The starting design was a 65-residue minibinder that laid its first helix and third strand against a fungal hypoxanthine phosphoribosyltransferase (Fungi incertae sedis).

Target sequence: MDPKDWIDVTVEKNHYSLDHFVIPNHYEEDVTSILIPHGVIMDRIRKLARMIVDDSQGPLVVCCILKGGHQYFADLVNEIKKLRRLNGTSVPLSLEFVRVKSYENDQSTGGVKISLTDSELEEFKGKNLLIVEDIIDTGATMVRLLDRLGAIQPNSIKVTSLLLKKTERSNGYVPDYVGFAIPDAFVVGYALDYNEYFRDLDHICVISDVGKKKYAV

Starting design: QDEEEEQEDIQIALEVMGQIEAAAQARARARGEDPEFTLTLDPEARIATLVDSNGDFELTLRLLN

In silico complex, binder last:
């Protein structure tokens, strides 16, 4: 059995107590535990960047999937920019910010709408794409996106997600680079907001029932 | 709605570029350098380019439509 190259944080006894970390005091009743402290997130991103650089050939088009995950994208790009390949060469990067929406009733787009025009999408032909997500739970949107991008014939497509949620709703999709496997829980912090709240929370935390109700719209 | 989403996406892209610039500048200063960074926008091509004054750092992004 091949080991999965992610940090598994699905076991609750390994979660961190709030008492040992700094969080904004206005969230003290709104989260139950720290799932992943910010320092661990950053150390893992540094390793993910190493893996990506070592696997890559030539220029890399790094696609930030909006809306969300842009903090992970920024940190990952910064770590990649620090590194060189084993042969001493740097990695030329270009960045794309792409909004992706899923649509159940629109067969003409394969069930996904991408914010780039057809001519902009054609520029991906022959390119090495790295798709960046903050979290993948069902995998449905990502599989549809990959099908759409594959039709353009890039040279390669790789996907990184900081988080992979272990949920029964998953279609079995596993990204090429995963930071952490997390439980089927509602998480906030680091780049994961709830109705625009928790953006000032550095750690990835599990939201409480109080927090869900308090910030519900 | 689409215009509001486009403005939000542009703002996110600019914020991310600012973070990347700040980190690159901090790394250069740690090496005893003080390069000047320039963000150039080309609205017709929908491209933004971030470069430093030494020519050692270059990053391009596509602005959302």
């Amino acid at each position: 059995m091949d080991p999965k190259d992610w940090i598994d944080v699905t076991v609750e006894k390994n979660h961190y107590s709030l008492d040992h970390f700094v969080i904004p005091n206005h969230y003290e009743e709104d989260v139950t535990s720290i799932l992943i402290p910010h320092g661990v997130i950053m150390d893992r991103i540094r390793k993910l960047a190493r893996m990506i650089v070592d696997d890559s050939q030539g220029p890399l088009v790094v696609c930030c999937i909006l809306k969300g995950g842009h903090q992970y994208f920024a940190d990952l790009v910064n770590e990649i920019k620090k590194l060189r390949r084993l042969n001493g060469t740097s990695v030329p990067l270009s960045l794309e910010f792409v909004r992706v929406k899923s649509y159940e009733n629109d067969q003409s787009t394969g069930g996904v709408k991408i914010s780039l025009t057809d001519s902009e999408l054609e520029e991906f032909k022959g390119k090495n794409l790295l798709i960046v997500e903050d979290i993948i739970d069902t995998g449905a949107t990502m599989v549809r996106l990959l099908d759409r991008l594959g039709a353009i014939q890039p040279n390669s497509i790789k996907v990184t997600s900081l988080l992979l949620k272990k949920t029964e709703r998953s279609n079995g999709y596993v990204p090429d680079y995963v930071g952490f496997a997390i439980p089927d829980a509602f998480v906030v912090g680091y780049a994961l907001d709830y109705n625009e709240y928790f953006r000032d929370l550095d750690h990835i935390c599990v939201i409480s029932d109080v927090g869900k109700k308090k910030y519900a719209v | 709605q689409d215009e509001e989403e486009e403005q939000e996406d542009i703002q996110i892209a600019l914020e991310v570029m600012g973070q990347i610039e700040a980190a690159a500048q901090a790394r250069a200063r740690a090496r005893g350098e003080d390069p000047e960074f320039t963000l150039t926008l080309d609205p017709e091509a929908r491209i933004a380019t971030l470069v430093d004054s030494n020519g050692d750092f270059e990053l391009t992004l596509r602005l959302l439509n």

The binder's helix ran along the target helix bearing H70, V77 and N78, while its strand paired backbone to backbone with target L95. Target F97 contacted both elements, and salt bridges flanked this largely nonpolar center. All structures, and all judgments of whether binding rose, fell or held, were computed rather than measured. Every substitution was made in the binder, and each mutant was compared with the parent sequence, the best design up to that point.

The first mutant changed D to L at position 9, R to H at 46 and L to Y at 59. D9 and R46 had formed salt bridges with target R99 and E120, respectively, and L59 had rested against target L93 and L95. Predicted binding was reduced. Y59 hydrogen-bonded to target K81 but left L93, and both salt bridges disappeared, a loss that the new contacts apparently did not offset.

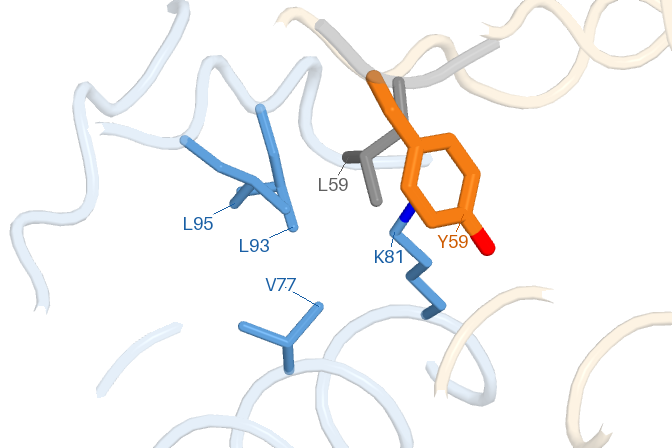
L to Y at position 59 with target V77, K81, L93 and L95; the old side chain is gray, the new one orange and the target blue. Dashes in these pictures mark polar contacts in a single prediction; the description keeps to bonds found in a majority of the models.

The next substitutions were E to H at position 5, A to L at 13 and R to K at 27. E5 had paired with target R99 and K101, A13 had touched target F97, and R27 had lain against target K82. Predicted affinity was essentially unchanged. H5 lost the salt bridges, L13 only grazed F97, and K27 hydrogen-bonded to the backbone of target K81 while approaching the like-charged R84. Gains and losses may have canceled.

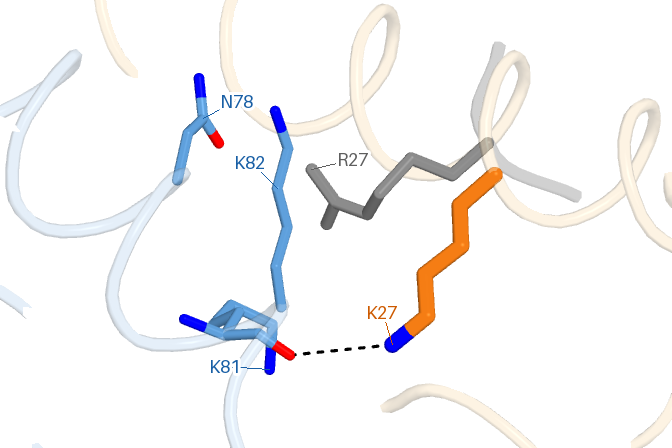
R to K at position 27, with target N78, K81 and K82.

T was replaced by V at position 60, where the backbone hydrogen-bonded to target L95. The mutant was comparable by the score. V60 kept that bond, suggesting that the threonine hydroxyl mattered little.

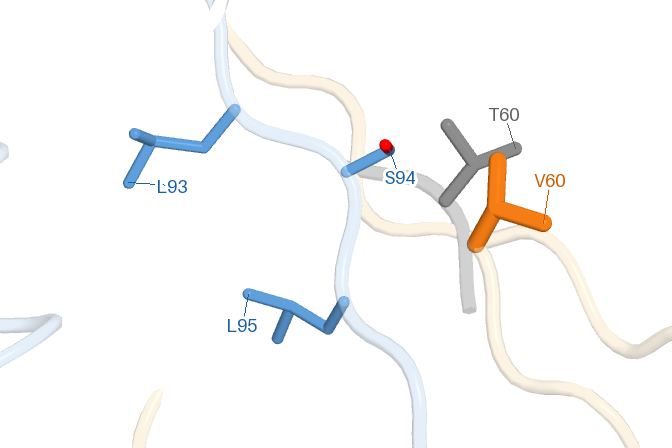
T to V at position 60, with target L93, S94 and L95.

Another mutant combined D to E at position 9, F to M at 57 and R to Q at 62. D9 had contacted target L66 and R99, F57 had leaned on target K81, and R62 had formed salt bridges with target E96 and E123. Predicted affinity decreased. The complex could not be modeled reliably, so the contacts offered no explanation, although glutamine lacks the charge that R62 had used.

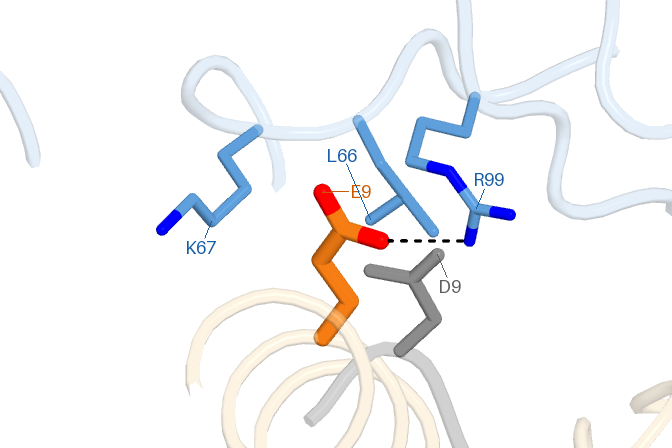
D to E at position 9, with target L66, K67 and R99.

Q to S at position 1 and E to D at 15 were tested with A to G at 23. Of the old residues, only A23 had consistently touched the target, at N78. Predicted binding was improved, and this mutant became the parent sequence. G23 hardly met N78, but binder Q19 and R27 gained hydrogen bonds to it. Removing the methyl group may have let these neighbors approach, though that substitution was not isolated.

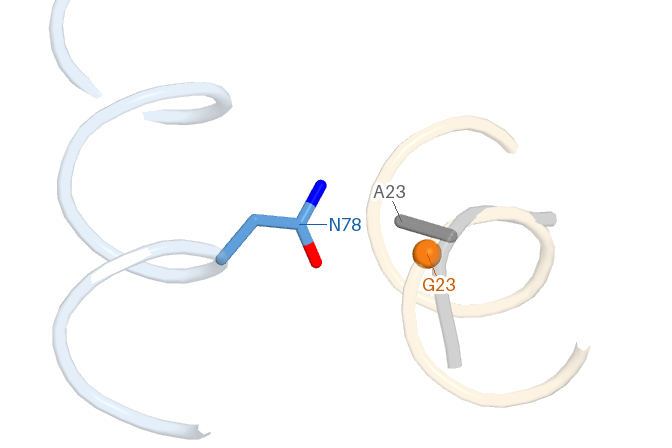
A to G at position 23, with target N78.

I to M at position 20 was combined with L to A at both 59 and 64. I20 had contacted target V77, L59 target L93 and L95, and L64 target L66 and F97. By the model, this mutant was less likely to bind. M20 reached further, to target F73, A74 and L95, but A59 lost L93 and A64 left the interface. Trimming the leucines plausibly cost more nonpolar packing than methionine supplied.

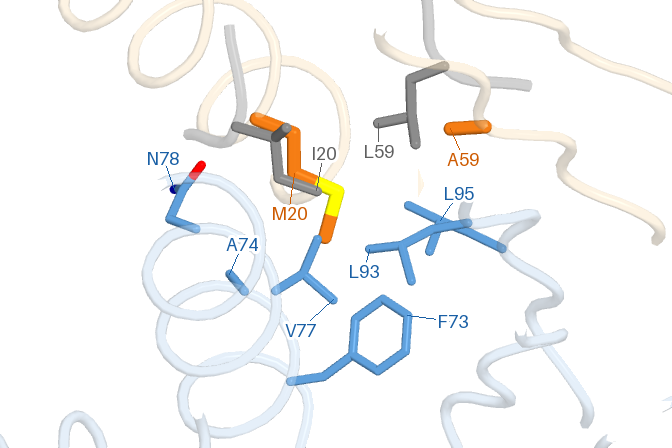
I to M at position 20 and L to A at 59, with target F73, V77, L93 and L95.

E was changed to Q at position 8, which in this parent sequence lay near the like-charged target E196. Predicted binding stayed about the same. Q8 made no lasting contact, and any relief of repulsion was apparently too small to matter.

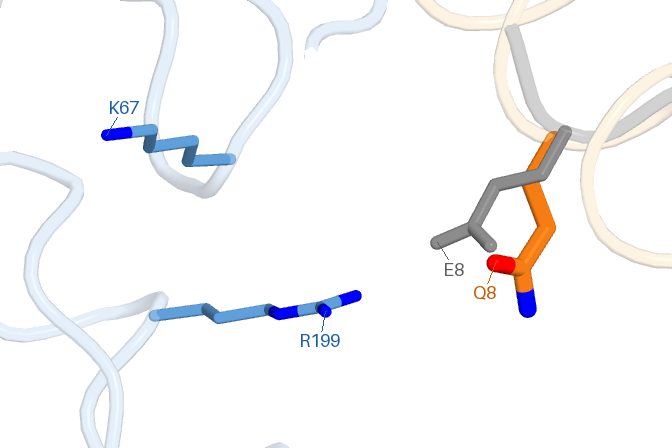
E to Q at position 8, with target K67 and R199.

The following mutant carried E to P at position 3, I to L at 12 and G back to A at 23. E3 had been clear of the target, I12 had lain against target L66 and H70, and G23 had skimmed target N78. It was inferior by the score. L12 kept the same partners, while A23 again touched N78, and binder Q19 and R27 each lost a hydrogen bond to that residue. This supported a need for room at position 23, although a helical proline or the altered branching at 12 could also have contributed.

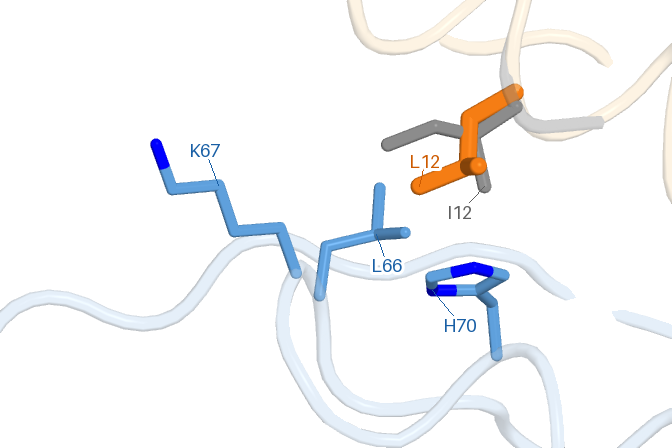
I to L at position 12, with target L66, K67 and H70.

L was replaced by A at position 61, which had contacted target L95 and F97. Predicted affinity increased greatly, and the substitution was carried forward. A61 still touched both residues. In addition, binder R62 gained backbone hydrogen bonding with target F97, L63 settled against F97, and I12 reached target K67. The leucine had probably held the strands apart, and the smaller side chain let their pairing extend.

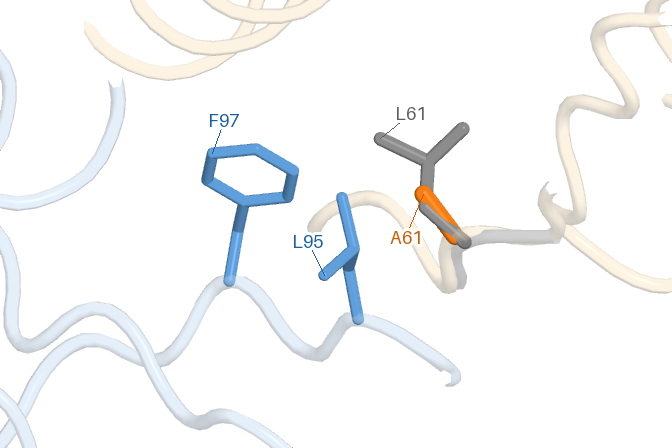
L to A at position 61, with target L95 and F97.

Next came E to D at position 5, I to N at 12 and R to K at 62. E5 had paired with target R99 and K101, I12 had contacted target L66, K67 and H70, and R62 had formed salt bridges with target E96, E120 and E123. Predicted binding was reduced. D5 kept only the bridge to K101, polar N12 touched only H70, and K62 retained its backbone bonds but no salt bridges. Preserving charge was apparently not enough, perhaps because shorter side chains missed their partners, though the lost packing at 12 could equally have been responsible.

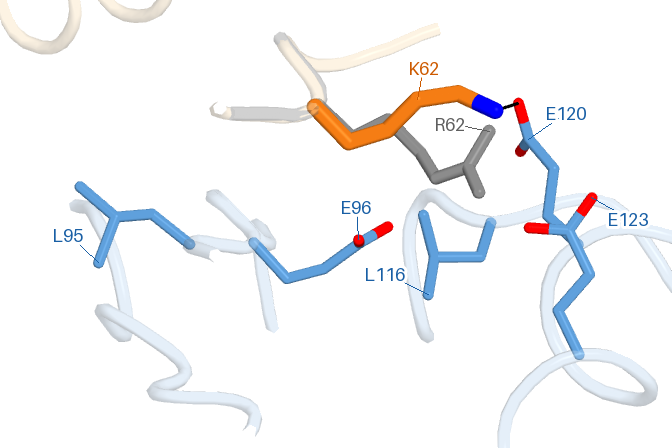
R to K at position 62, with target E96, E120 and E123.

I to M at position 20 was then joined by R to V at 46 and L to M at 63. The old residues had contacted target V77, E120 and F97, respectively. This mutant was far less likely to bind, by the model. No dependable arrangement of the complex emerged, leaving the cause unresolved.

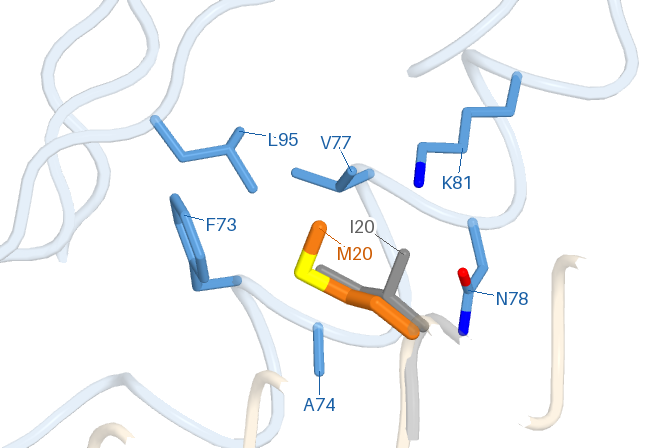
I to M at position 20, with target F73, A74, V77 and L95.

A further mutant changed Q to A at position 11, A to M at 13 and V to A at 51. Only A13 had regularly touched the target, at F97. The mutant was superior by the score and became the parent sequence. M13 stayed against F97, and binder L64 gained backbone bonding to F97 and contacts with target E96 and L116, although the salt bridges from binder E5 to target R99 and from R62 to target E120 lapsed. Flexible methionine may have suited the aromatic ring, but the credit could not be separated from the two alanines.

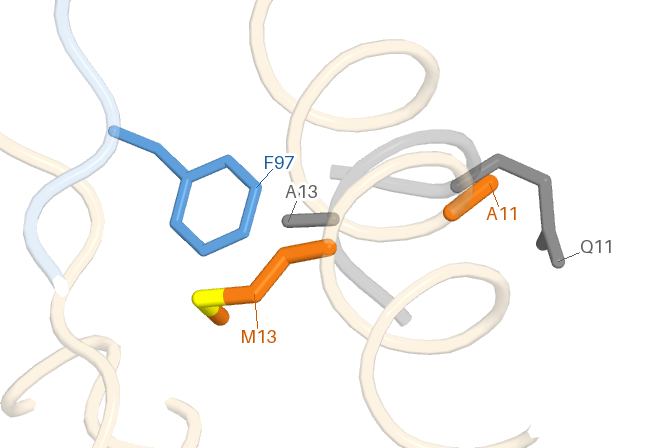
A to M at position 13 and Q to A at 11, with target F97.

E was changed to K at position 21, a site without persistent target contact. Predicted affinity held level. K21 also stayed out of the interface, which probably explained the tolerance of a reversed charge.

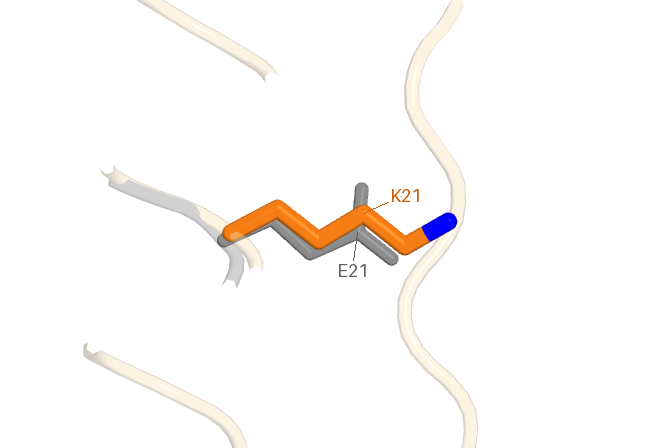
E to K at position 21, with no target residue close enough to draw.

M to P at position 13 was tested with D to N at 15 and I to V at 20. M13 had contacted target F97, D15 had brushed target H70, and I20 had met target V77. Predicted affinity decreased sharply. The new residues kept those partners, but the binder shifted, losing contacts from E8 to target K67, D9 to target L66 and R27 to the target N78 backbone, while E8 paired with target R99 instead. Proline, which cannot donate a helical backbone hydrogen bond, was the likeliest cause.

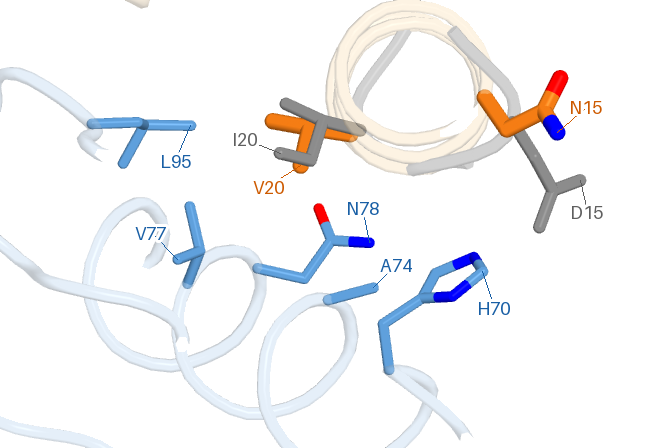
I to V at position 20 and D to N at 15, with target H70, A74 and V77.

P was replaced by E at position 43, in a loop that did not engage the target. Predicted binding was unchanged. E43 likewise found no partner, consistent with a site outside the interface.

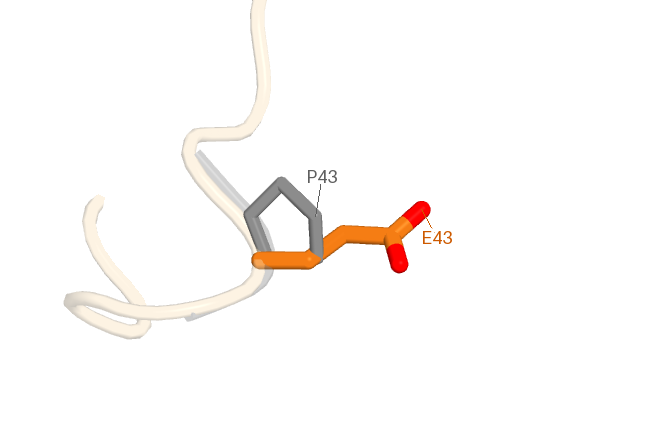
P to E at position 43, with no target residue close enough to draw.

M was changed to R at position 13, beside target F97. Predicted binding was greatly reduced. R13 still touched the ring, and binder R46 regained a salt bridge with target E120, but R62 lost its backbone bonding to F97 and L63 its contact with it. A bulky charged group in this nonpolar space probably disturbed the strand pairing.

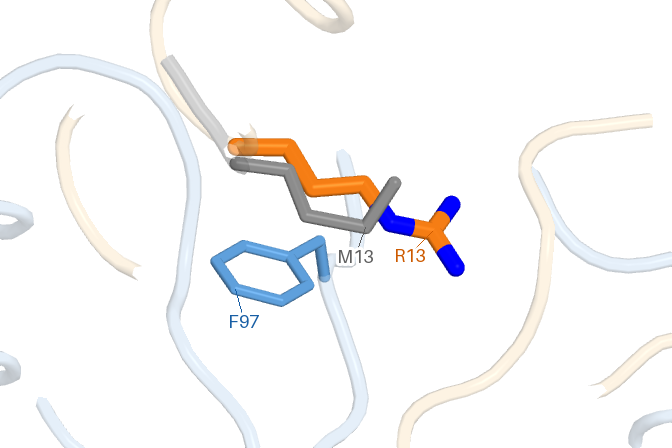
M to R at position 13, with target F97.

The best design overall carried S1, A11, M13, D15, G23, A51 and A61. It was far superior to the starting design by the score, and its interface was predicted with confidence.

Final design: SDEEEEQEDIAIMLDVMGQIEAGAQARARARGEDPEFTLTLDPEARIATLADSNGDFELTARLLN

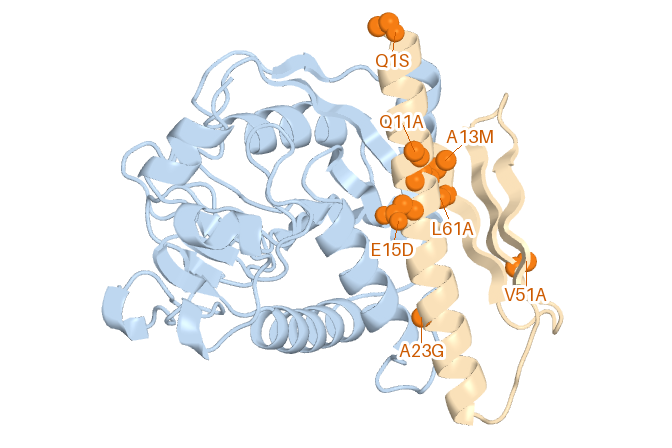
The final complex, with the target pale blue, the binder pale orange and side chains that differ from the start as orange spheres.

The predictions favored a binder whose strand, from position 60 to 64, paired closely with the backbone of target L95 and F97. The clearest preference was for small alanine over leucine at 61. Around this pairing they favored nonpolar side chains: M13 and L63 against target F97, I12 and V16 near target H70, I20 on target V77, L59 on target L93 and L95, and L64 toward target L116. At the edges they favored D9 facing target R99, R62 facing target E96 and E123, and G23 leaving room for Q19 and R27 to bond with target N78. These preferences were less certain, since they came from combined substitutions or from contacts alone. Positions 8, 21, 43 and 60 tolerated the substitutions tried. The predictions argued against bulk at 61 and arginine at 13, and more tentatively against proline in the helix, trimming the interface leucines at 59 and 64, or replacing I12, I20 or R62.